# Recognition of HPr by a nanobody

The target was HPr, a phosphotransferase system protein from Bacillaceae.

Target sequence: MNGIISSSVVVRNRFSFRKMLEIHQAVKKYNGTLYLSSQQKVVDASSLTKLVSFLLTVEQQTSLKIILEGNDTETHLEQFRRMLANETSIVNRNLIESSDSFQM

Starting binder, a nanobody, numbered sequentially like the target: EVQLQASGGGLVQAGGSLRLSCAASGRTFSIDVMAWFRQAPGKEREFVTAILWNPGLTSYTDSVKGRFTISRDNAKNTVYLEMNSLKPEDTAVYYCATSTGEDYSNLGREGSYDYWGQGTQVTVSS

A model of the two together, with the target as the first chain:
Amino acid sequence: MNGIISSSVVVRNRFSFRKMLEIHQAVKKYNGTLYLSSQQKVVDASSLTKLVSFLLTVEQQTSLKIILEGNDTETHLEQFRRMLANETSIVNRNLIESSDSFQM
Amino acid sequence: EVQLQASGGGLVQAGGSLRLSCAASGRTFSIDVMAWFRQAPGKEREFVTAILWNPGLTSYTDSVKGRFTISRDNAKNTVYLEMNSLKPEDTAVYYCATSTGEDYSNLGREGSYDYWGQGTQVTVSS
């Protein structure tokens, strides 16, 4: 059964080439497809050349959408999110600070 | 806010076809995904199909694969559901739904959708 799942993160740090290779290698092992999307551009991460070109253009403090299509999408999304933890952060909708205020 | 208007339902004989439309208005530039759900009498509302705005990927529940096709109008924020080879078990109220700016979206879950249309009745007679 194919599923499709999407999650957005905010880019905090540049992606090293080693990280880009890591993403590509993990995608090759996944029985499905990983897409990355930012600023109306999208890439299928199974192509190393296109993945590298795409990630080089992604700016810090912008949104990056992780899209998975295939089997076991929730499990694999967590794996890819952990892989990107040094370069991205989750937009956390479920956390409210203990006070009534947000940081500015 | 986003408002959704579903239309195109009706009565059709088994084996027939219908085309549903869902038109979005309001703050539509941030639409991320549009989906169709359906609810038969006495049953829970269930996922039918969805389309991500970018990159245009589609997903279908197994019972409609090969018979239903979701598409979008690139010029407008409108999606269509082409329903072919209709069966009596397809009888339901069909709802369109959308989400904007989500940082997490499982397309098969009702909870992923913030805005819902009124629904349009599809009745398939045997």
């Amino acid at each position: 059964m194919n599923g499709i799942i999407s999650s957005s993160v905010v880019v905090r740090n540049r992606f090293s080439f080693r990280k880009m290779l890591e993403i590509h290698q993990a995608v090759k092992k996944y029985n499905g497809t990983l897409y990355l999307s930012s600023q109306q551009k999208v890439v299928d991460a199974s192509s190393l050349t296109k993945l590298v070109s795409f990630l080089l253009t992604v700016e810090q403090q912008t949104s990056l959408k992780i899209i998975l299509e295939g089997n076991d999408t929730e499990t694999h999304l967590e794996q890819f999110r952990r892989m990107l933890a040094n370069e991205t952060s989750i937009v956390n909708r479920n956390l409210i600070e203990s006070s009534d205020s947000f940081q500015m | 806010e986003v408002q959704l208007q579903a239309s195109g339902g009706g009565l059709v004989q088994a084996g027939g076809s219908l085309r549903l439309s869902c038109a979005a208005s309001g703050r539509t530039f941030s639409i991320d995904v549009m989906a169709w759900f359906r609810q038969a009498p006495g049953k829970e509302r269930e996922f039918v199909t969805a389309i991500l705005w970018n990159p245009g990927l589609t997903s279908y529940t197994d019972s409609v694969k090969g018979r239903f096709t979701i598409s979008r109008d690139n010029a407008k924020n409108t999606v269509y559901l082409e329903m072919n080879s209709l069966k009596p078990e397809d009888t339901a109220v069909y709802y369109c739904a959308t989400s904007t700016g989500e940082d997490y979206s499982n397309l098969g879950r009702e909870g992923s959708y913030d805005y819902w249309g009124q629904g349009t009745q599809v009745t398939v007679s045997s």

All structures and binding effects described here were predicted by computer, not measured in a laboratory.

## 1. S105I

In the binder's CDR3, S105 formed a backbone-to-backbone hydrogen bond with target S6. The predicted verdict on S105I was improved binding, and the variant became the working design.

I105 kept the bond, and binder L52 gained contact with target S6. Isoleucine favors extended backbones, so it may have steadied CDR3 against the target strand.

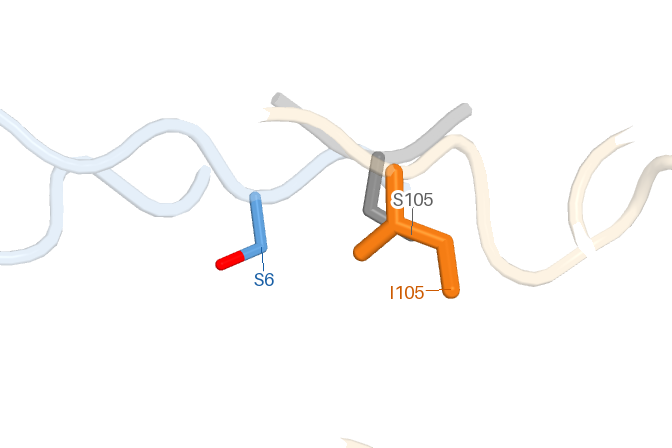
S105I beside target S6, with the old side chain gray, the new one orange and target residues blue. These views use one predicted model apiece and draw its polar contacts as dashes; the text goes by what most predictions agree on, which may be fewer bonds.

## 2. L52E

L52, in the binder's CDR2, rested against target S6 and I67. Predicted binding by the L52E variant trailed far behind that of the working design, and the swap was dropped.

No reliable pose emerged. Burying a carboxylate against an isoleucine probably cost hydration without supplying a compensating partner.

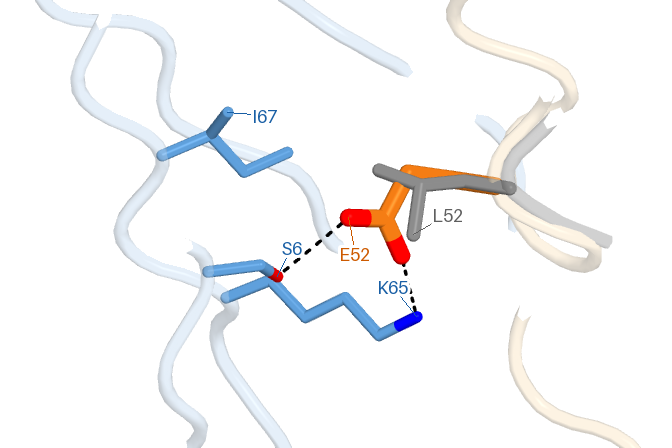
L52E with target S6, K65 and I67.

## 3. I105H+N106L

Binder I105 paired with the backbone of target S6, while N106 lay against target I5. The computed outcome of I105H+N106L was a loss of binding, and neither swap was kept.

H105 preserved the pairing and L106 touched target I5 and E74, but the pose shifted. Binder D32 gained a salt bridge with target K65, while binder N54 lost its hydrogen bond to Q40 and D103 lost its hold on target S8 and V91. Either swap could have disturbed the alignment.

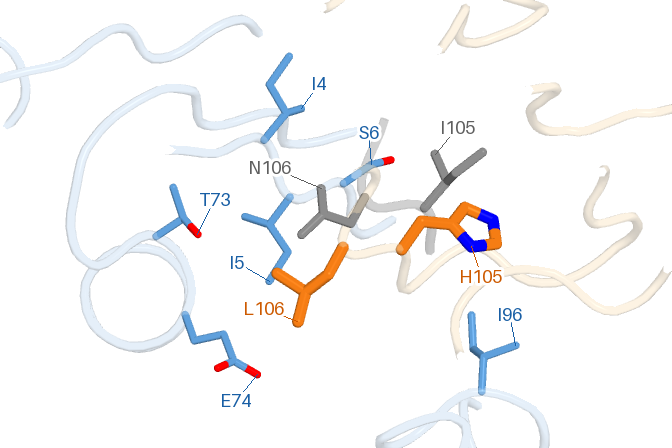
I105H+N106L with target I4, I5, S6, T73, E74 and I96.

## 4. D103Y+L107P

Binder D103 paired with the backbone of target S8 and touched V91; binder L107 paired with and leaned on target I4. The modelled interaction of D103Y+L107P lost strength against the working design, which stayed unchanged.

Y103 kept its contacts and reached target R93. P107 still touched I4 but lost the backbone bond, a plausible cause since proline has no amide hydrogen to donate. Elsewhere, binder L52 gained contact with target I4 and N54 lost its bond to target Q40.

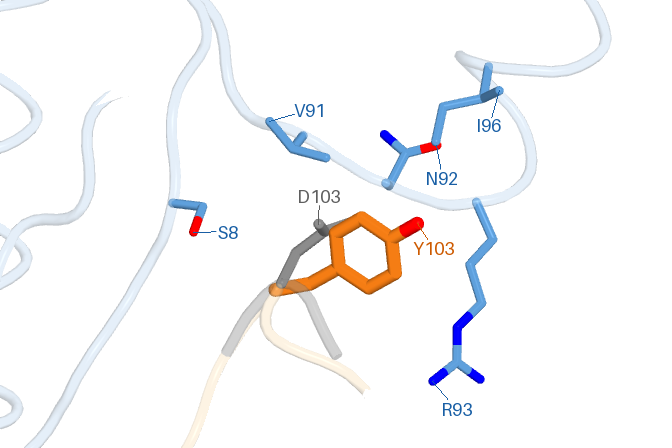
D103Y with target S8, V91, N92, R93 and I96.

## 5. L57Y+D103S+L107E

Binder L57 lay against target Y35 and I67, D103 engaged target S8 and V91, and L107 engaged target I4. Introduced together, L57Y+D103S+L107E were a large setback for predicted binding and were discarded.

The variant had no trustworthy pose. A charge beside the nonpolar target I4 was one likely liability, although the three swaps could not be separated.

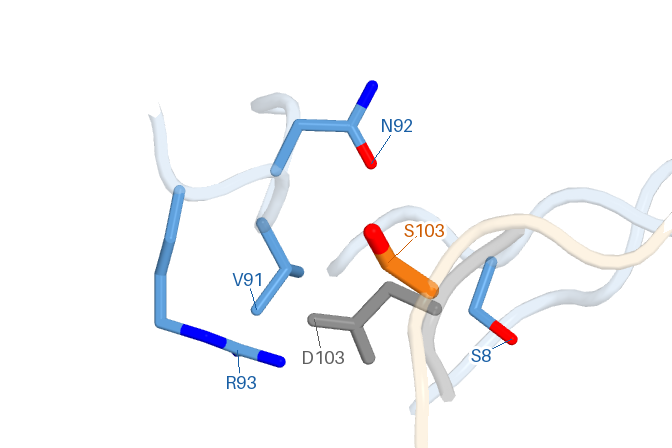
D103S, with the variant laid onto the earlier design's pose, beside target S8, V91, N92 and R93.

## 6. N54R+G101P+L107Y

Binder N54 hydrogen-bonded to target Q40 and, through its backbone, to K65. Binder G101 had no lasting contact, and L107 held target I4. Compared with the working design, N54R+G101P+L107Y was predicted to bind better, and all three swaps were carried forward.

The pose shifted. Y107 kept the backbone pairing, spread across target I4, I5 and S6, and hydrogen-bonded to S6, which binder L52 left. R54 retained only the K65 bond. Binder D32 gained a salt bridge with target K65, and S59 a hydrogen bond to target E69. Tyrosine's broader coverage may have helped, as may loop stiffening by P101, which remained clear of the target.

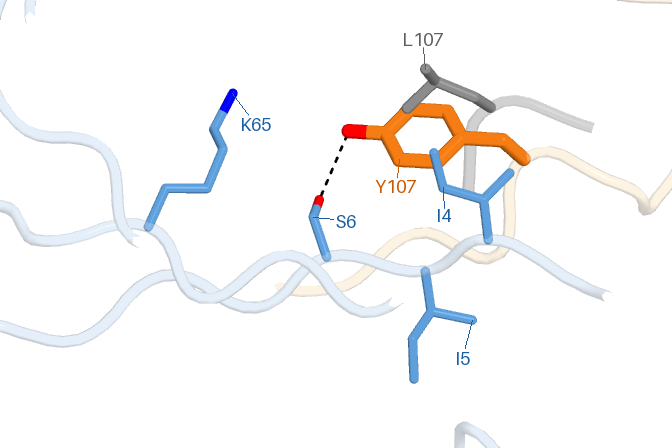
L107Y with target I4, I5, S6 and K65.

## 7. E102R

Binder E102 only grazed target S8. With E102R, the computed verdict was improved binding, and the swap joined the working design.

R102 also merely brushed S8, so direct contacts did not explain the gain. Reversing the charge may have acted at longer range.

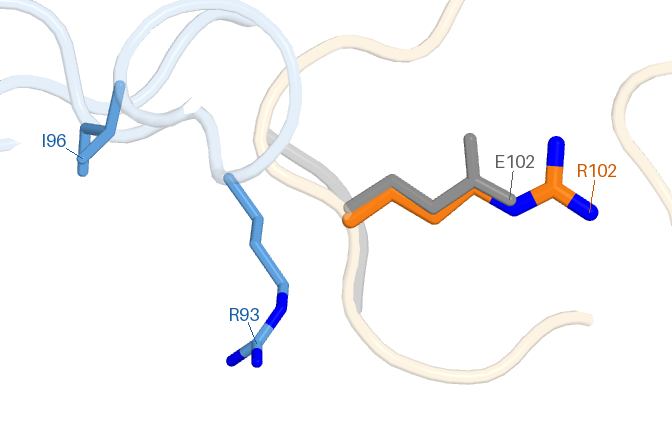
E102R with target R93 and I96.

## 8. S59R+N106W+G108L

Binder S59 touched target I4 and hydrogen-bonded to E69; N106 touched target I5, and G108 skimmed I4. Expected binding by S59R+N106W+G108L fell far short of the working design's, and the variant was set aside.

Contacts nevertheless multiplied. R59 formed a salt bridge with target E69, W106 hydrogen-bonded to E74, and L108 reached M1 and I4. The pose shifted, and binder Y104 gave up its bond to target E74 while touching R81. The added bulk may have displaced the binder from a better fit.

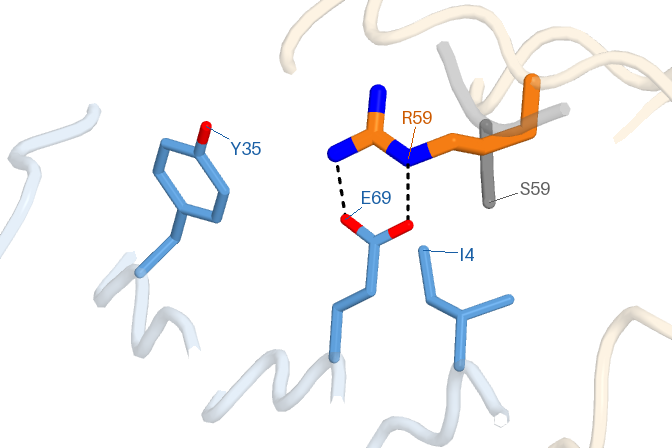
S59R with target I4, Y35 and E69.

## 9. R54S+L57Y+S59I

In CDR2, binder R54 engaged target Q40 and K65, L57 contacted Y35 and I67, and S59 contacted I4 and E69. The predicted outcome of R54S+L57Y+S59I was a large loss of binding, so the working design stood.

S54 bonded to the backbone of target Q39 instead, and I59 could not hydrogen-bond to E69. Both Y57 and binder P55 lost target I67, with P55 gaining Q40. Giving up polar anchors and nonpolar packing together probably loosened the loop.

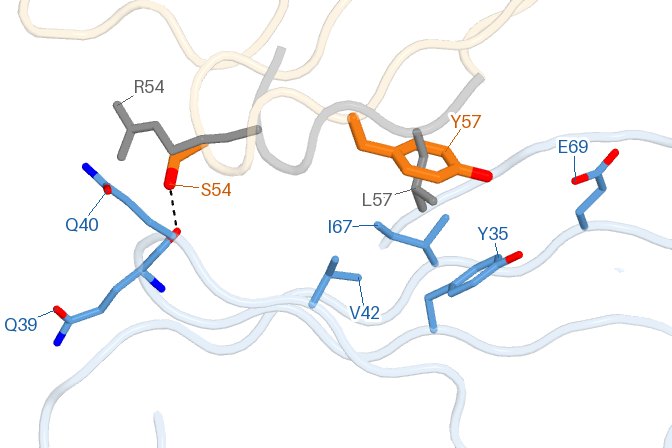
R54S+L57Y with target Y35, Q39, Q40, V42, I67 and E69.

## 10. P55V+L57F+G108L

Binder P55 sat against target S37, V42 and I67, L57 against Y35 and I67, and G108 lightly against I4. The modelled interaction of P55V+L57F+G108L roughly kept the strength of the working design, which was retained.

V55 moved to target Q40, K41 and V42, while F57 kept leucine's partners and, like L108, packed against I4. Binder Y104 gained contact with target E74, but R54 lost its K65 bond and S59 its I4 contact. Gains and losses apparently cancelled.

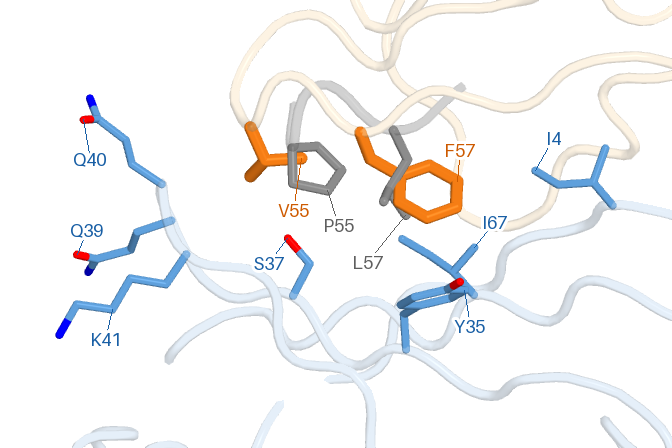
P55V+L57F with target I4, Y35, S37, Q39, Q40, K41 and I67.

## 11. V33A+L57V+T100L

Binder V33 and T100 had no persistent contacts, whereas L57 touched target Y35 and I67. V33A+L57V+T100L was an essentially neutral change for predicted binding and was not adopted.

A33 and L100 stayed off the target. The shorter V57 kept Y35 but lost I67, and binder S59 packed against target E69. Position 57 thus seemed able to spare its I67 contact, at least in this combination.

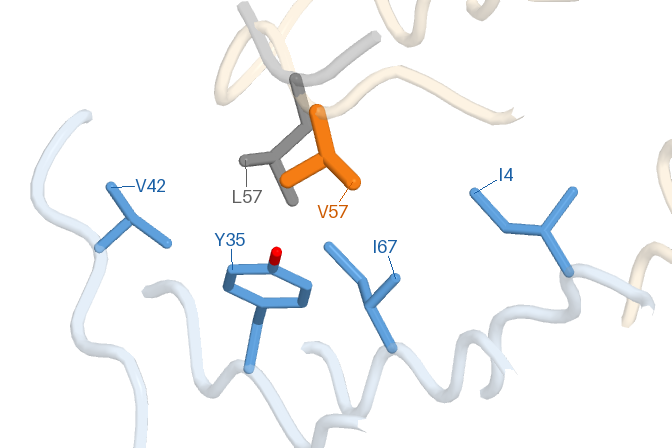
L57V with target I4, Y35, V42 and I67.

## 12. R54S+D103W+Y107V

Binder R54 engaged target Q40 and K65, D103 engaged S8, V91 and N92, and Y107 covered I4 through S6. Against the working design, R54S+D103W+Y107V was predicted to bind far worse and was rejected.

S54 hydrogen-bonded to target Q40 and K65. W103 kept the S8 pairing but traded V91 and N92 for S7 and R81. V107 held only I4, and binder S59 lost its bond to target E69. Losing tyrosine's reach plausibly contributed, though it was not tested alone.

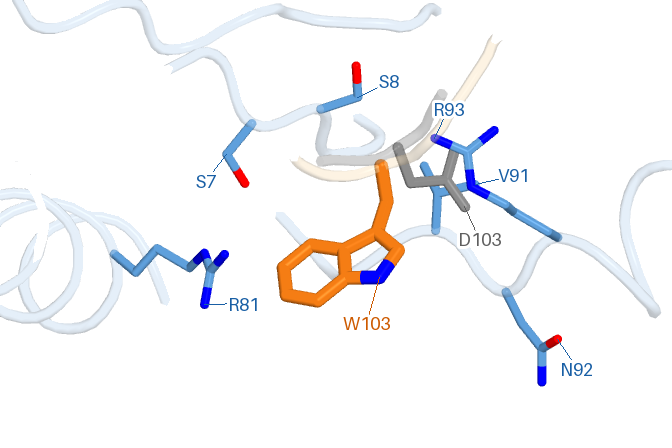
D103W with target S7, S8, R81, V91, N92 and R93.

## 13. D32L+S59A+Y107F

Binder D32, in CDR1, formed a salt bridge with target K65, while S59 and Y107 hydrogen-bonded to target E69 and S6, respectively. The predicted verdict on D32L+S59A+Y107F was much worse binding, and none of the swaps survived.

No dependable pose was found. Each swap removed a polar group that had a partner, suggesting that these interactions collectively positioned the binder.

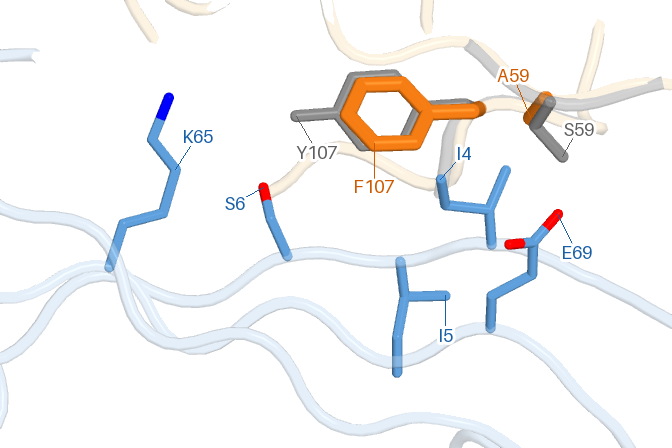
S59A+Y107F, with the variant laid onto the earlier design's pose, beside target I4, I5, S6, K65 and E69.

## 14. D103T+Y104M

Binder D103 engaged target S8, V91 and N92; Y104 lay against target I5 and L77 and hydrogen-bonded to E74. Computed binding by D103T+Y104M resembled that of the working design, which remained in place.

In a shifted pose, T103 made backbone bonds to target S7 and S8, M104 kept I5 and L77, and binder T28 touched target Q103. Backbone pairing and nonpolar packing may have mattered more here than the lost side-chain bonds.

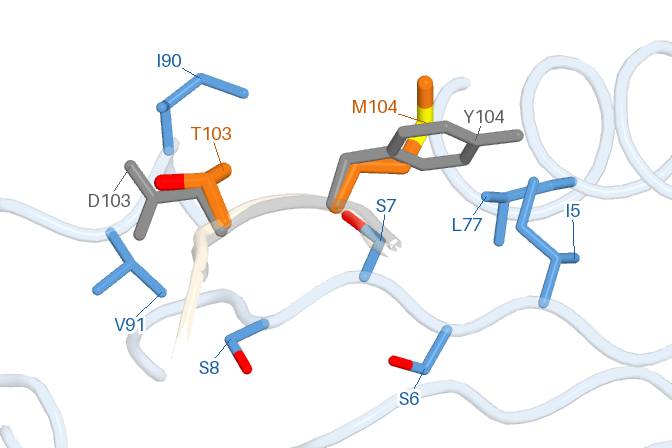
D103T+Y104M, with the old binder laid onto the new pose, beside target I5, S6, S7, S8, L77, I90 and V91.

## 15. G56R+G108N

Binder G56 had no stable contact, and G108 only brushed target I4. The outcome of G56R+G108N was an improvement in predicted binding, and both swaps entered the working design.

N108 packed against target G3 and hydrogen-bonded to the backbone of I4, while R56 found no regular partner. Binder L52 lost target I67, and Y104 its bond to E74. The asparagine plausibly secured the end of the paired strand, although R56 may also have contributed.

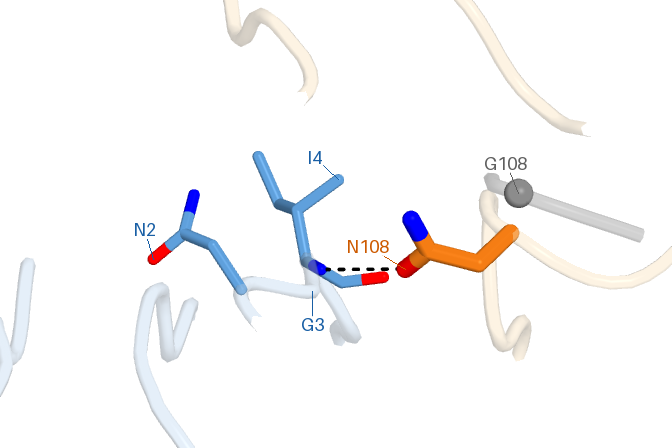
G108N with target N2, G3 and I4.

## 16. S59T

Binder S59 touched target I4 and hydrogen-bonded to E69. The modelled interaction of S59T lost strength against the working design, and serine was retained.

T59 kept both contacts, but binder L52 lost its packing against target I4. The extra methyl group may have crowded this junction.

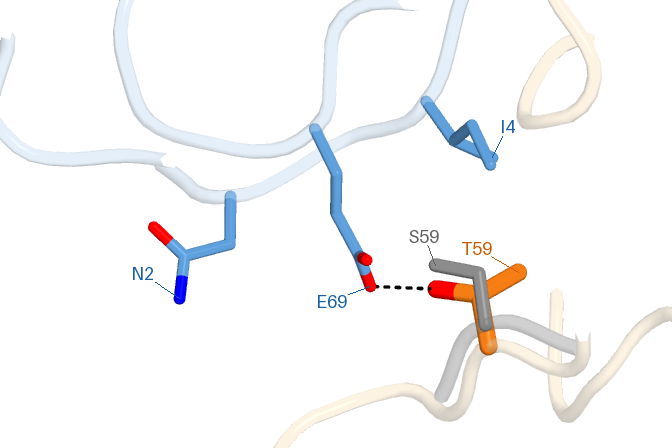
S59T with target N2, I4 and E69.

## What the target wanted from a binder

The best design was variant 15, which carried N54R+G56R+G101P+E102R+S105I+L107Y+G108N. It had a confidently modelled interface and was predicted to bind far better than the starting nanobody.

Final sequence: EVQLQASGGGLVQAGGSLRLSCAASGRTFSIDVMAWFRQAPGKEREFVTAILWRPRLTSYTDSVKGRFTISRDNAKNTVYLEMNSLKPEDTAVYYCATSTPRDYINYNREGSYDYWGQGTQVTVSS

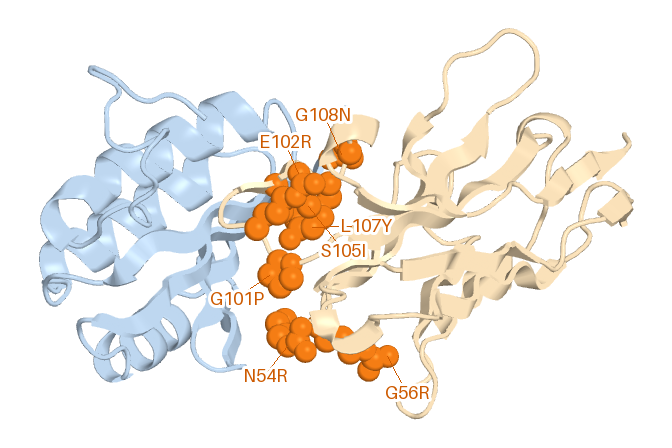
The final complex, with the target pale blue, the binder pale orange and side chains differing from the start as orange spheres.

The predictions favored a CDR3 running along the target's first strand, with the backbones of binder 103, 105 and 107 paired to target S8, S6 and I4. Isoleucine suited 105, and arginine outperformed glutamate at 102 despite minimal contact. The best combinations had tyrosine at 107, offering a broad ring and a hydroxyl, and asparagine at 108, bonding to the target backbone. Binder 104 supplied nonpolar bulk against target I5 and L77, while N106 and R109 made polar contacts with target E74.

On the neighboring strands, the models favored nonpolar side chains at binder 52, 55 and 57, facing target I4, Y35, V42 and I67, with some latitude at 55 and 57. Binder D32 paired with target K65, and the small hydroxyl-bearing S59 with E69; every variant that replaced this serine fared worse.

The clearest things to avoid, by these predictions, were glutamate at binder 52 and even the modest enlargement to threonine at 59. Combined swaps also cast suspicion on proline or glutamate at 107, tyrosine at 57, large aromatics at 103, and stripping several polar anchors at once.